Minibinder mutants against an MXAN-0049-type immunity protein domain

The target is an Immunity MXAN-0049 protein domain-containing protein from Enterobacterales; the sequence shown may be one domain of it. All structures and binding outcomes here are computed predictions, not measurements.

Target sequence: MNFYTFSSFTFGDNLIYFLDPKSRLSCFFIWNEGDGKFLSYSRPKGKMPSVLSSDIFNLHDYFPASLGIPIFSKRAKAVFERKVSSEMSFYECAVENVTETMFLCKVNNYFSIIDEEASTFRELEDGSKLIDVPAYKCDREFFIARDSIYCERIIVSQQFVDLCNEEQLNIGFERC

The site combines several surfaces. One loop, F11 to P21, presents greasy and aromatic residues (F11, L15, Y17, F18, L19), and K47, M48 and P49 lie in another. Charge is concentrated elsewhere: R122 and E123 on one strand, D132 on another, with E152 and E174 further along the chain. A binder therefore meets both hydrophobic and charged ground.

The starting design is a 68-residue minibinder whose contacts come mainly from helices 2 and 3.

Starting design: NIERSVNLLSRKYKLTDEEAEIFRRMAYQARELFRDDDDDDDDDDDDEFFFDLFYFLARYFLRFFRRR

Modelled complex:
Amino acid sequence: MNFYTFSSFTFGDNLIYFLDPKSRLSCFFIWNEGDGKFLSYSRPKGKMPSVLSSDIFNLHDYFPASLGIPIFSKRAKAVFERKVSSEMSFYECAVENVTETMFLCKVNNYFSIIDEEASTFRELEDGSKLIDVPAYKCDREFFIARDSIYCERIIVSQQFVDLCNEEQLNIGFERC
Amino acid sequence: NIERSVNLLSRKYKLTDEEAEIFRRMAYQARELFRDDDDDDDDDDDDEFFFDLFYFLARYFLRFFRRR
């Protein structure tokens, strides 16, 4: 079974920065805490460090956020809601100087997908661990999931990649 | 200040030189992007605000680059 991550540009240029002083976004989207009710009356606002032409911006369907929460275009959201609706939930956000509405994505699956035995870790002074070189194992079928322990890690399946290609979504992937 | 925070986080998270440099660039960009959001009438120097921004950028960055 093939697993992929969203392609990380080495770029501050396409990263959308969000502030999260009360950790409300991180708690809901990453740590799976709370119900996200604040999003029904508060739309998160992001900023990009550089001004992209609308043509370049509109050519992409996925954007990484500073918080590690995926951001999708309206058309990607529409595809995922039809084909992957139980595994993803979408919440409006705004990006400064961008007229199009973008969507923060909550991943609803949390599975054990990091192979602790095959992975290497960096041990911190407080006893916690960070992944250095991840290895993956999972016997479940899914489109998209976060790891149940290393929740910042999002993994997509071959089915997810195939769907994006079939629908001609401009989203980059790296094979695990 | 950003340089002091980069040094502290670099030590705490054992960042490589490359990781620290990328994090530093992200921190300066974020500070510039949000500088104009300060309310002049409120005129508070929000260390908590900068700490939260810096801390979340560090966590995002560390997860991101450790996957490579």

Each mutant below is built on the current lead and compared with it. Every mutant carries more than one substitution, so effects are shared unless stated otherwise.

1. The first mutant combines A30→G in helix 2 with L57→I in helix 3. In the starting design, A30 packs against the target's Y17 and L57 against its S66. The calculation sees essentially no difference, and the starting design remains the current lead. G30 and I57 both hold their target neighbors more loosely, and the binder shifts, with D52 leaving the target's P21. These small losses do not add up to a clear predicted penalty.

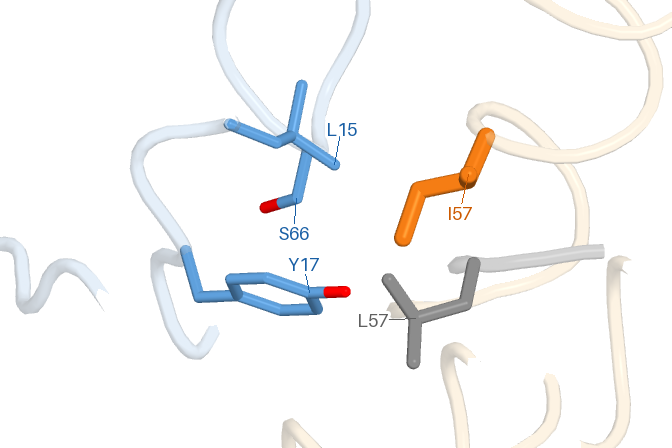
Close-up of L57→I, with the old side chain gray, the new one orange, and target residues L15, Y17 and S66 blue. The close-ups each come from a single predicted structure, whose polar contacts are dashed; a bond that most other predictions lack is treated as absent in the text.

2. Next come K14→W, in a loop, and R63→M, in helix 3. K14 hydrogen-bonds through its own backbone to the target's R122 and through its side chain to the backbone of E123; R63 lies against the target's E152. Together, the substitutions underperform in silico, and the lead is unchanged. The mutant's placement is too uncertain for its new contacts to be read. A likely factor is that both changes remove a positive charge near target acids.

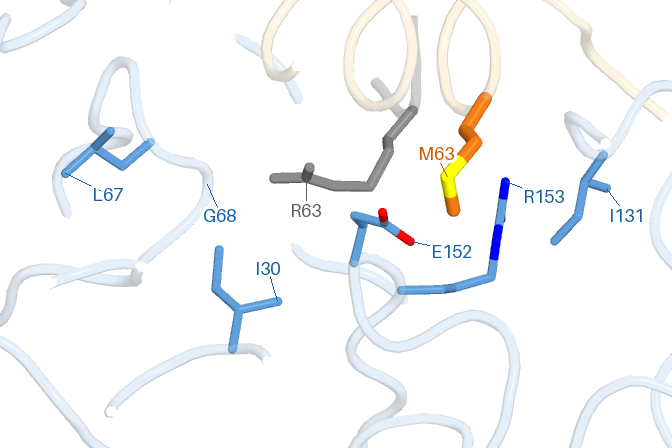
Close-up of R63→M near target residues I30, L67, G68, I131, E152 and R153.

3. This mutant carries L15→A in a loop, E19→R in helix 2 and F49→M in helix 3. The binder's L15 only grazes the target's R122, E19 forms a salt bridge with that same arginine, and F49 packs on the target's L19. Predicted affinity is lower, so the lead stays. No reliable pose shows what replaces these contacts, but E19→R probably hurts by swapping an attraction to R122 for a repulsion.

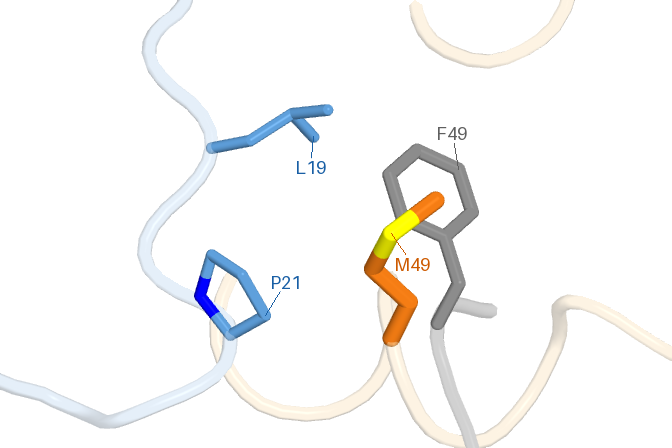
Close-up of F49→M near target residues L19 and P21.

4. Here T16→D, in a loop, joins F56→D, in helix 3. T16 has only slight contact with the target's R122, while F56 packs on S23, S26 and L67 of the target. The modelled interface improves, and this mutant becomes the current lead. D16 makes no lasting contact; D56 keeps L67 but sits near the like-charged D20 of the target. M26 also loses its packing on the target's Y17. The listed contacts do not explain the gain.

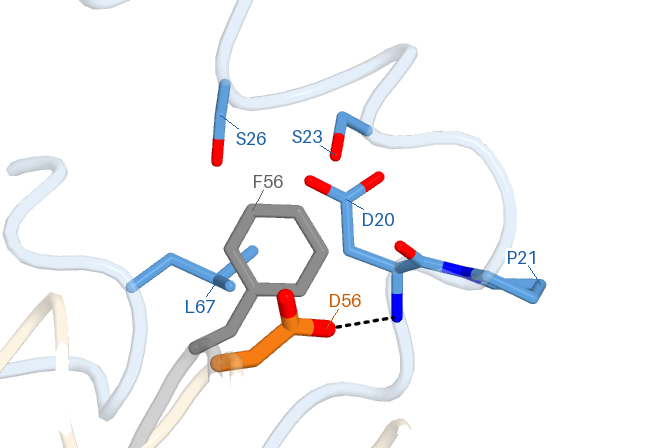
Close-up of F56→D near target residues D20, P21, S23, S26 and L67.

5. Three helix 3 substitutions follow: F49→I, D52→S and F64→N. In the lead, F49 packs on the target's L19, while D52 and F64 have no stable target contact. The combination is favored by the calculation and becomes the current lead. I49 keeps L19, S52 settles on the target's P21 and N64 on its F11. The pose moves, giving binder R66 a salt bridge with the target's E174 while D37 loses one with K47. The new pairing of opposite charges at R66 may contribute.

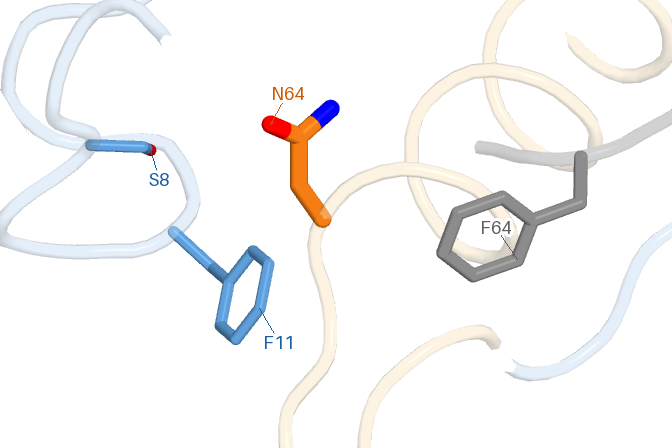
Close-up of F64→N near target residues S8 and F11, with the old binder laid onto the new pose.

6. Y13→W in helix 1, L33→Y in helix 2 and F65→W in a loop are tried together. Y13 packs on the target's L124 and L130, L33 on its Y17, K47, M48 and P49, and F65 on its F11. The result is a large predicted loss of binding, and the lead holds. W13 and W65 retain their contacts, whereas Y33 no longer packs on K47. One possible reason is that the bulkier, more polar tyrosine fits less well among the neighbors of L33.

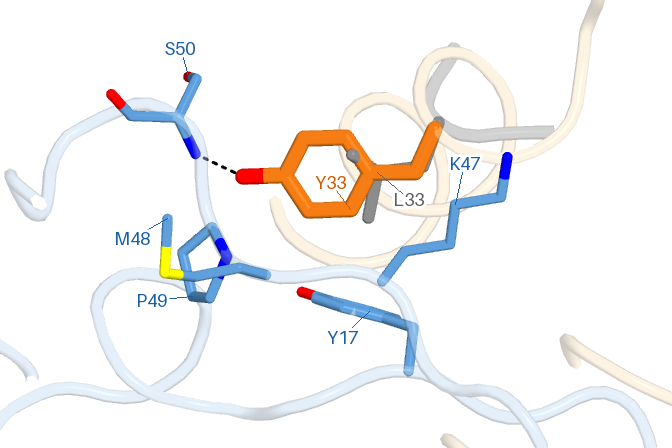
Close-up of L33→Y near target residues Y17, K47, M48, P49 and S50.

7. This mutant has F34→L in helix 2, with Y60→H and R63→M in helix 3. F34 packs on the target's Y17, L19 and K47; Y60 on its F11 and L15; R63 forms a salt bridge with its E152. The modelled interface deteriorates sharply, leaving the lead in place. L34 keeps its neighbors, H60 moves to the target's G68, and M63 still touches E152 but without a charge. The lost salt bridge is a plausible part of the penalty.

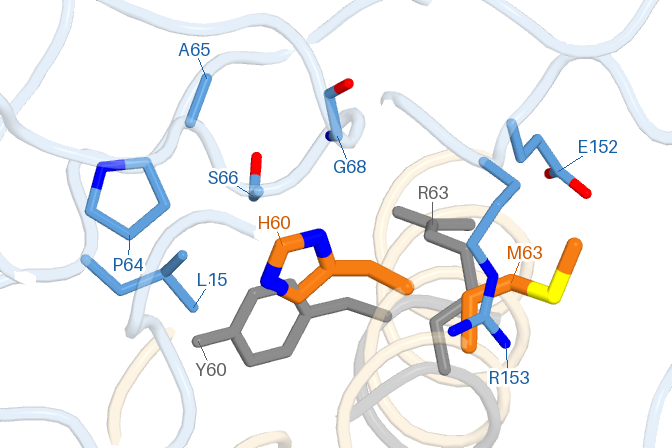
Close-up of Y60→H and R63→M near target residues L15, P64, A65, S66, G68, E152 and R153.

8. L33→D, in helix 2, is combined with L57→V and N64→R, in helix 3. L33 packs among the target's Y17, K47, M48 and P49, L57 touches Y17, and N64 touches F11. The mutant is strongly disfavored by the calculation; the lead does not change. Its pose cannot be trusted in detail. Still, a charged aspartate is a poor chemical match for the largely hydrophobic surroundings of L33, which probably counts against it.

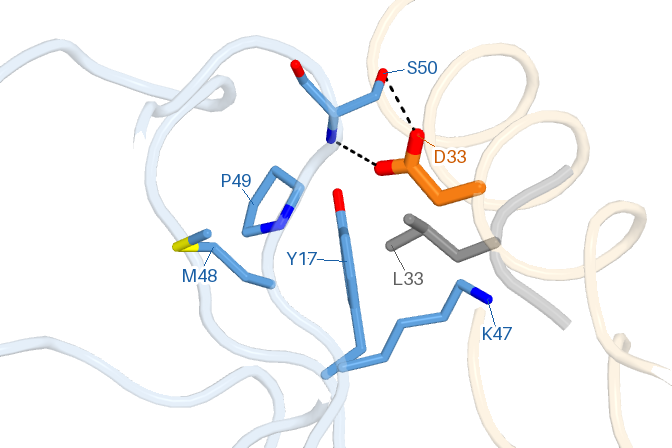
Close-up of L33→D near target residues Y17, K47, M48, P49 and S50.

9. D16→T, in a loop, accompanies M26→L, in helix 2. D16 has no stable target contact, and M26 packs on the target's F11. Predicted affinity is lower, and the lead is kept. T16 remains free of the target, while L26 leaves F11 and makes only light contact with Y17. The weaker hydrophobic packing at position 26 could explain some of the loss.

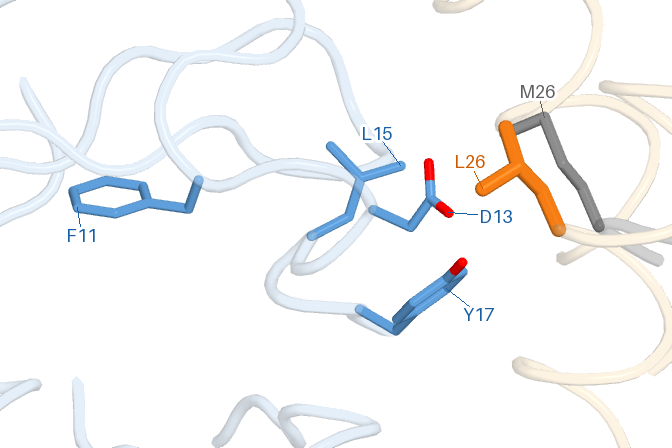
Close-up of M26→L near target residues F11, D13, L15 and Y17.

10. Two loop positions change: L15→H and R67→I. The binder's L15 brushes the target's R122, and R67 sits near that arginine with the same charge. Even so, the pair is predicted to diminish binding, and the lead survives. H15 behaves much as L15 did, and I67 has no stable contact. K14, Y60 and R63 each lose some packing on the target, but why these substitutions cause that is not evident from the contacts.

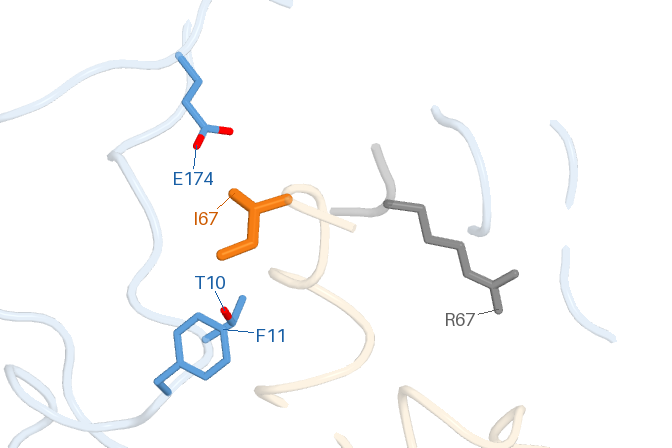
Close-up of R67→I near target residues T10, F11 and E174, with the old binder laid onto the new pose.

11. R59→M in helix 3 is paired with R66→N in a loop. Both arginines form salt bridges with the target, R59 with E152 and R66 with E174. The mutant underperforms in silico and is not carried forward. M59 packs on the target's L130 instead, and N66 has only faint contact with D132 and V133. Losing two attractions between opposite charges is the likely reason, though their separate shares are unknown.

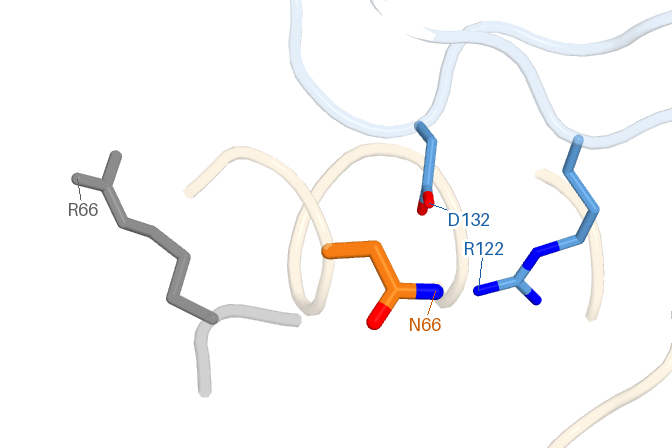
Close-up of R66→N near target residues R122 and D132, with the old binder laid onto the new pose.

12. L53→F and L62→R both fall in helix 3. L53 packs on the target's L19, and L62 lies against its R122. Predicted affinity drops heavily, so the lead remains. F53 turns to the target's Y17 and F18, R62 ends up beside R122, and the pose shifts. Repulsion between the two arginines probably contributes.

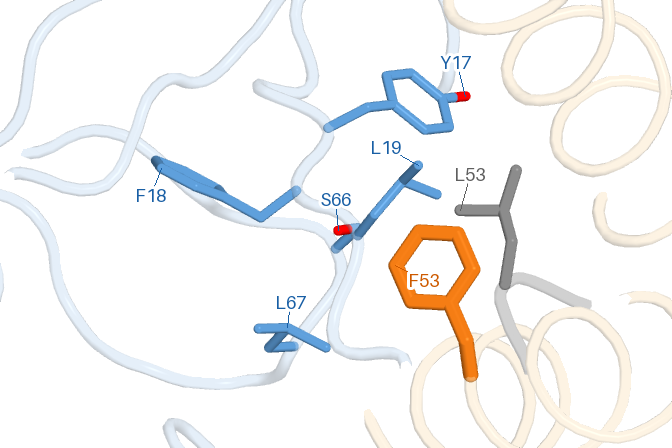
Close-up of L53→F near target residues Y17, F18, L19, S66 and L67.

13. The loop substitution K14→I is tested with N64→L in helix 3. K14 packs on the target's L124 and E125, and N64 on its F11. Binding is predicted to be far weaker, and the lead stands. I14 keeps L124 and gains a backbone hydrogen bond to R122, but leaves E125; L64 moves to S8. Binder R66 also loses its salt bridge with E174. The missing positive charge at position 14, close to target acids, may be one cause.

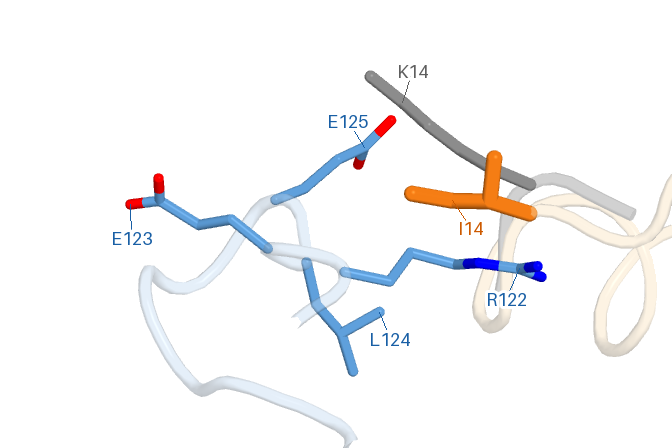
Close-up of K14→I near target residues R122, E123, L124 and E125.

14. M26→L returns, now with A30→G, both in helix 2. M26 packs on the target's F11 and A30 on its Y17. This mutant outperforms the lead in silico and replaces it. L26 packs on the target's F11 and L15 and gains a backbone hydrogen bond to Y17, while G30 makes only light contact. The pose shifts, and Q29 gains packing on G12 and Y17. Better hydrophobic contact at L26 is a reasonable explanation, but neither substitution is isolated.

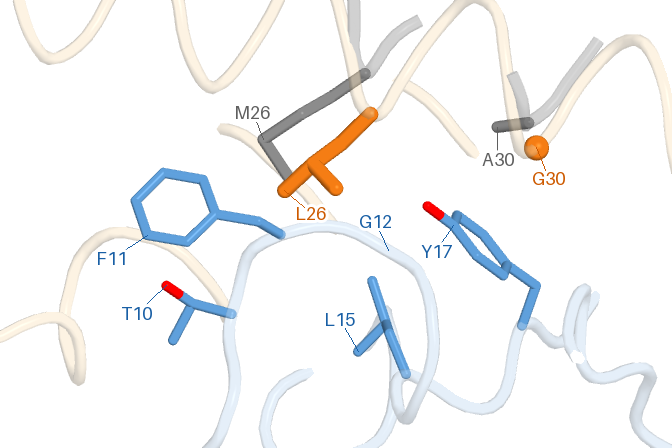
Close-up of M26→L and A30→G near target residues T10, F11, G12, L15 and Y17.

15. K14→R and F65→M, in loops, are joined by F61→I in helix 3. K14 hydrogen-bonds to the backbone of the target's E123, F61 packs on its L15 and P64, and F65 has no stable contact. The outcome is practically level, and the lead is retained. R14 keeps only its backbone hydrogen bond to R122, and I61 loses its target contacts. New contacts, including a hydrogen bond from S52 to the backbone of the target's D20, may offset those losses.

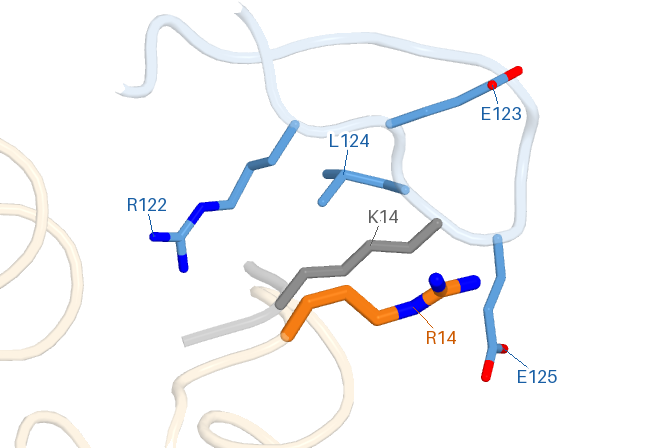
Close-up of K14→R near target residues R122, E123, L124 and E125.

16. K12→R in helix 1 is combined with Y28→R and Q29→E in helix 2. K12 grazes the target's L124, Y28 has no stable contact, and Q29 packs on G12, Y17 and P49 while hydrogen-bonding to Y17. The calculation strongly disfavors the mutant, and the lead persists. R12 and R28 change little at the interface. E29 leaves G12 and trades its hydrogen bond to Y17 for ones to S50. That exchange alone does not clearly explain so large a loss.

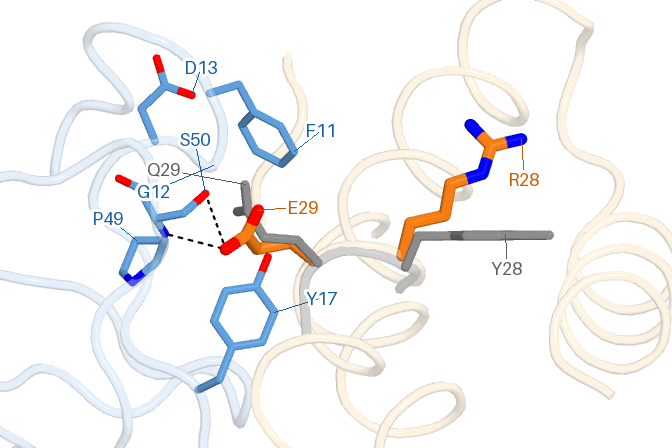
Close-up of Y28→R and Q29→E near target residues F11, G12, D13, Y17, P49 and S50.

17. The last mutant pairs K14→R, in a loop, with D47→A, in helix 3. K14 contacts the target's R122, E123 and L124, whereas D47 has no stable contact. Predicted binding falls far below that of the lead, which is kept. R14 holds R122 but loses E123 and L124, and A47 still touches nothing lasting. K14→R was nearly neutral in other company, so it may not be the main cause, but the contacts do not settle the matter.

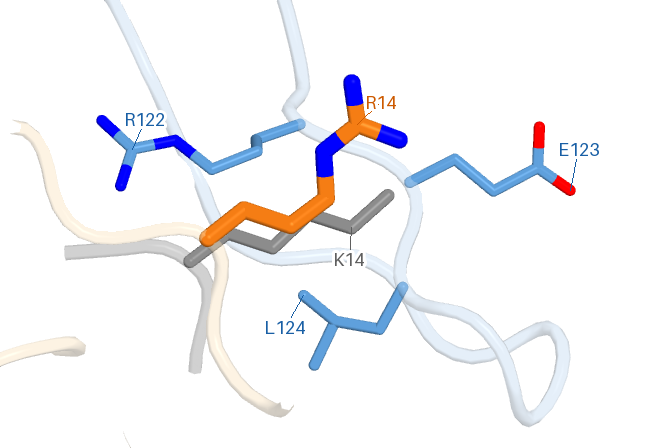
Close-up of K14→R near target residues R122, E123 and L124.

The overall best design is therefore mutant 14. It carries T16→D, M26→L, A30→G, F49→I, D52→S, F56→D and F64→N, and is predicted to be far better than the starting design.

Final design: NIERSVNLLSRKYKLDDEEAEIFRRLAYQGRELFRDDDDDDDDDDDDEIFFSLFYDLARYFLRNFRRR

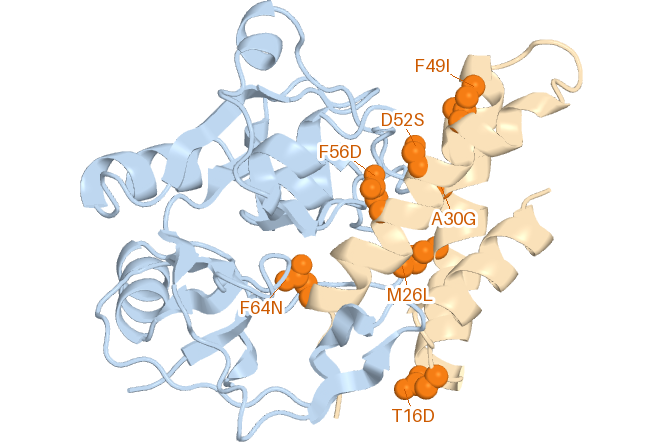
The whole final complex, with the target pale blue, the binder pale orange, and side chains that differ from the start shown as orange spheres.

What this target wants from a binder

The predictions favor a hydrophobic helix 2 face against the target's F11 to P21 loop and its K47 to P49 stretch. L33 is central: both tyrosine and aspartate there come with large losses. L26 suits the target's F11 and L15 in the final design, although the same leucine loses in mutant 9, so its benefit depends on context. Q29 works as a neutral amide that hydrogen-bonds to Y17; the mutant with glutamate there fares far worse.

Charges need matching partners. Binder E19 pairs with the target's R122 and D37 with its K47, while R59 faces E152 and R66 faces E174. Mutants that neutralize R59, R63 or R66, or reverse E19, all lose. At position 14, lysine looks the safest choice: tryptophan and isoleucine appear only in losing mutants, and arginine gives mixed results.

On helix 3, Y60 uses its aromatic ring against the target's S26, I30 and W31, and N64 offers a small polar side chain that hydrogen-bonds to the backbone of E152 and I154. Mutants with arginine or leucine at 64 lose heavily. D56 is retained, but its benefit remains unexplained.

The predictions advise against placing a charge in the L33 pocket or adding a positive charge beside R122, as with L62→R. Proximity alone is not a reason to remove one, however: R67 also sits near R122, yet the mutant that replaces it loses, and in the final model it forms a salt bridge with the target's D132. Because substitutions were always combined, these are leanings to test individually, not settled rules.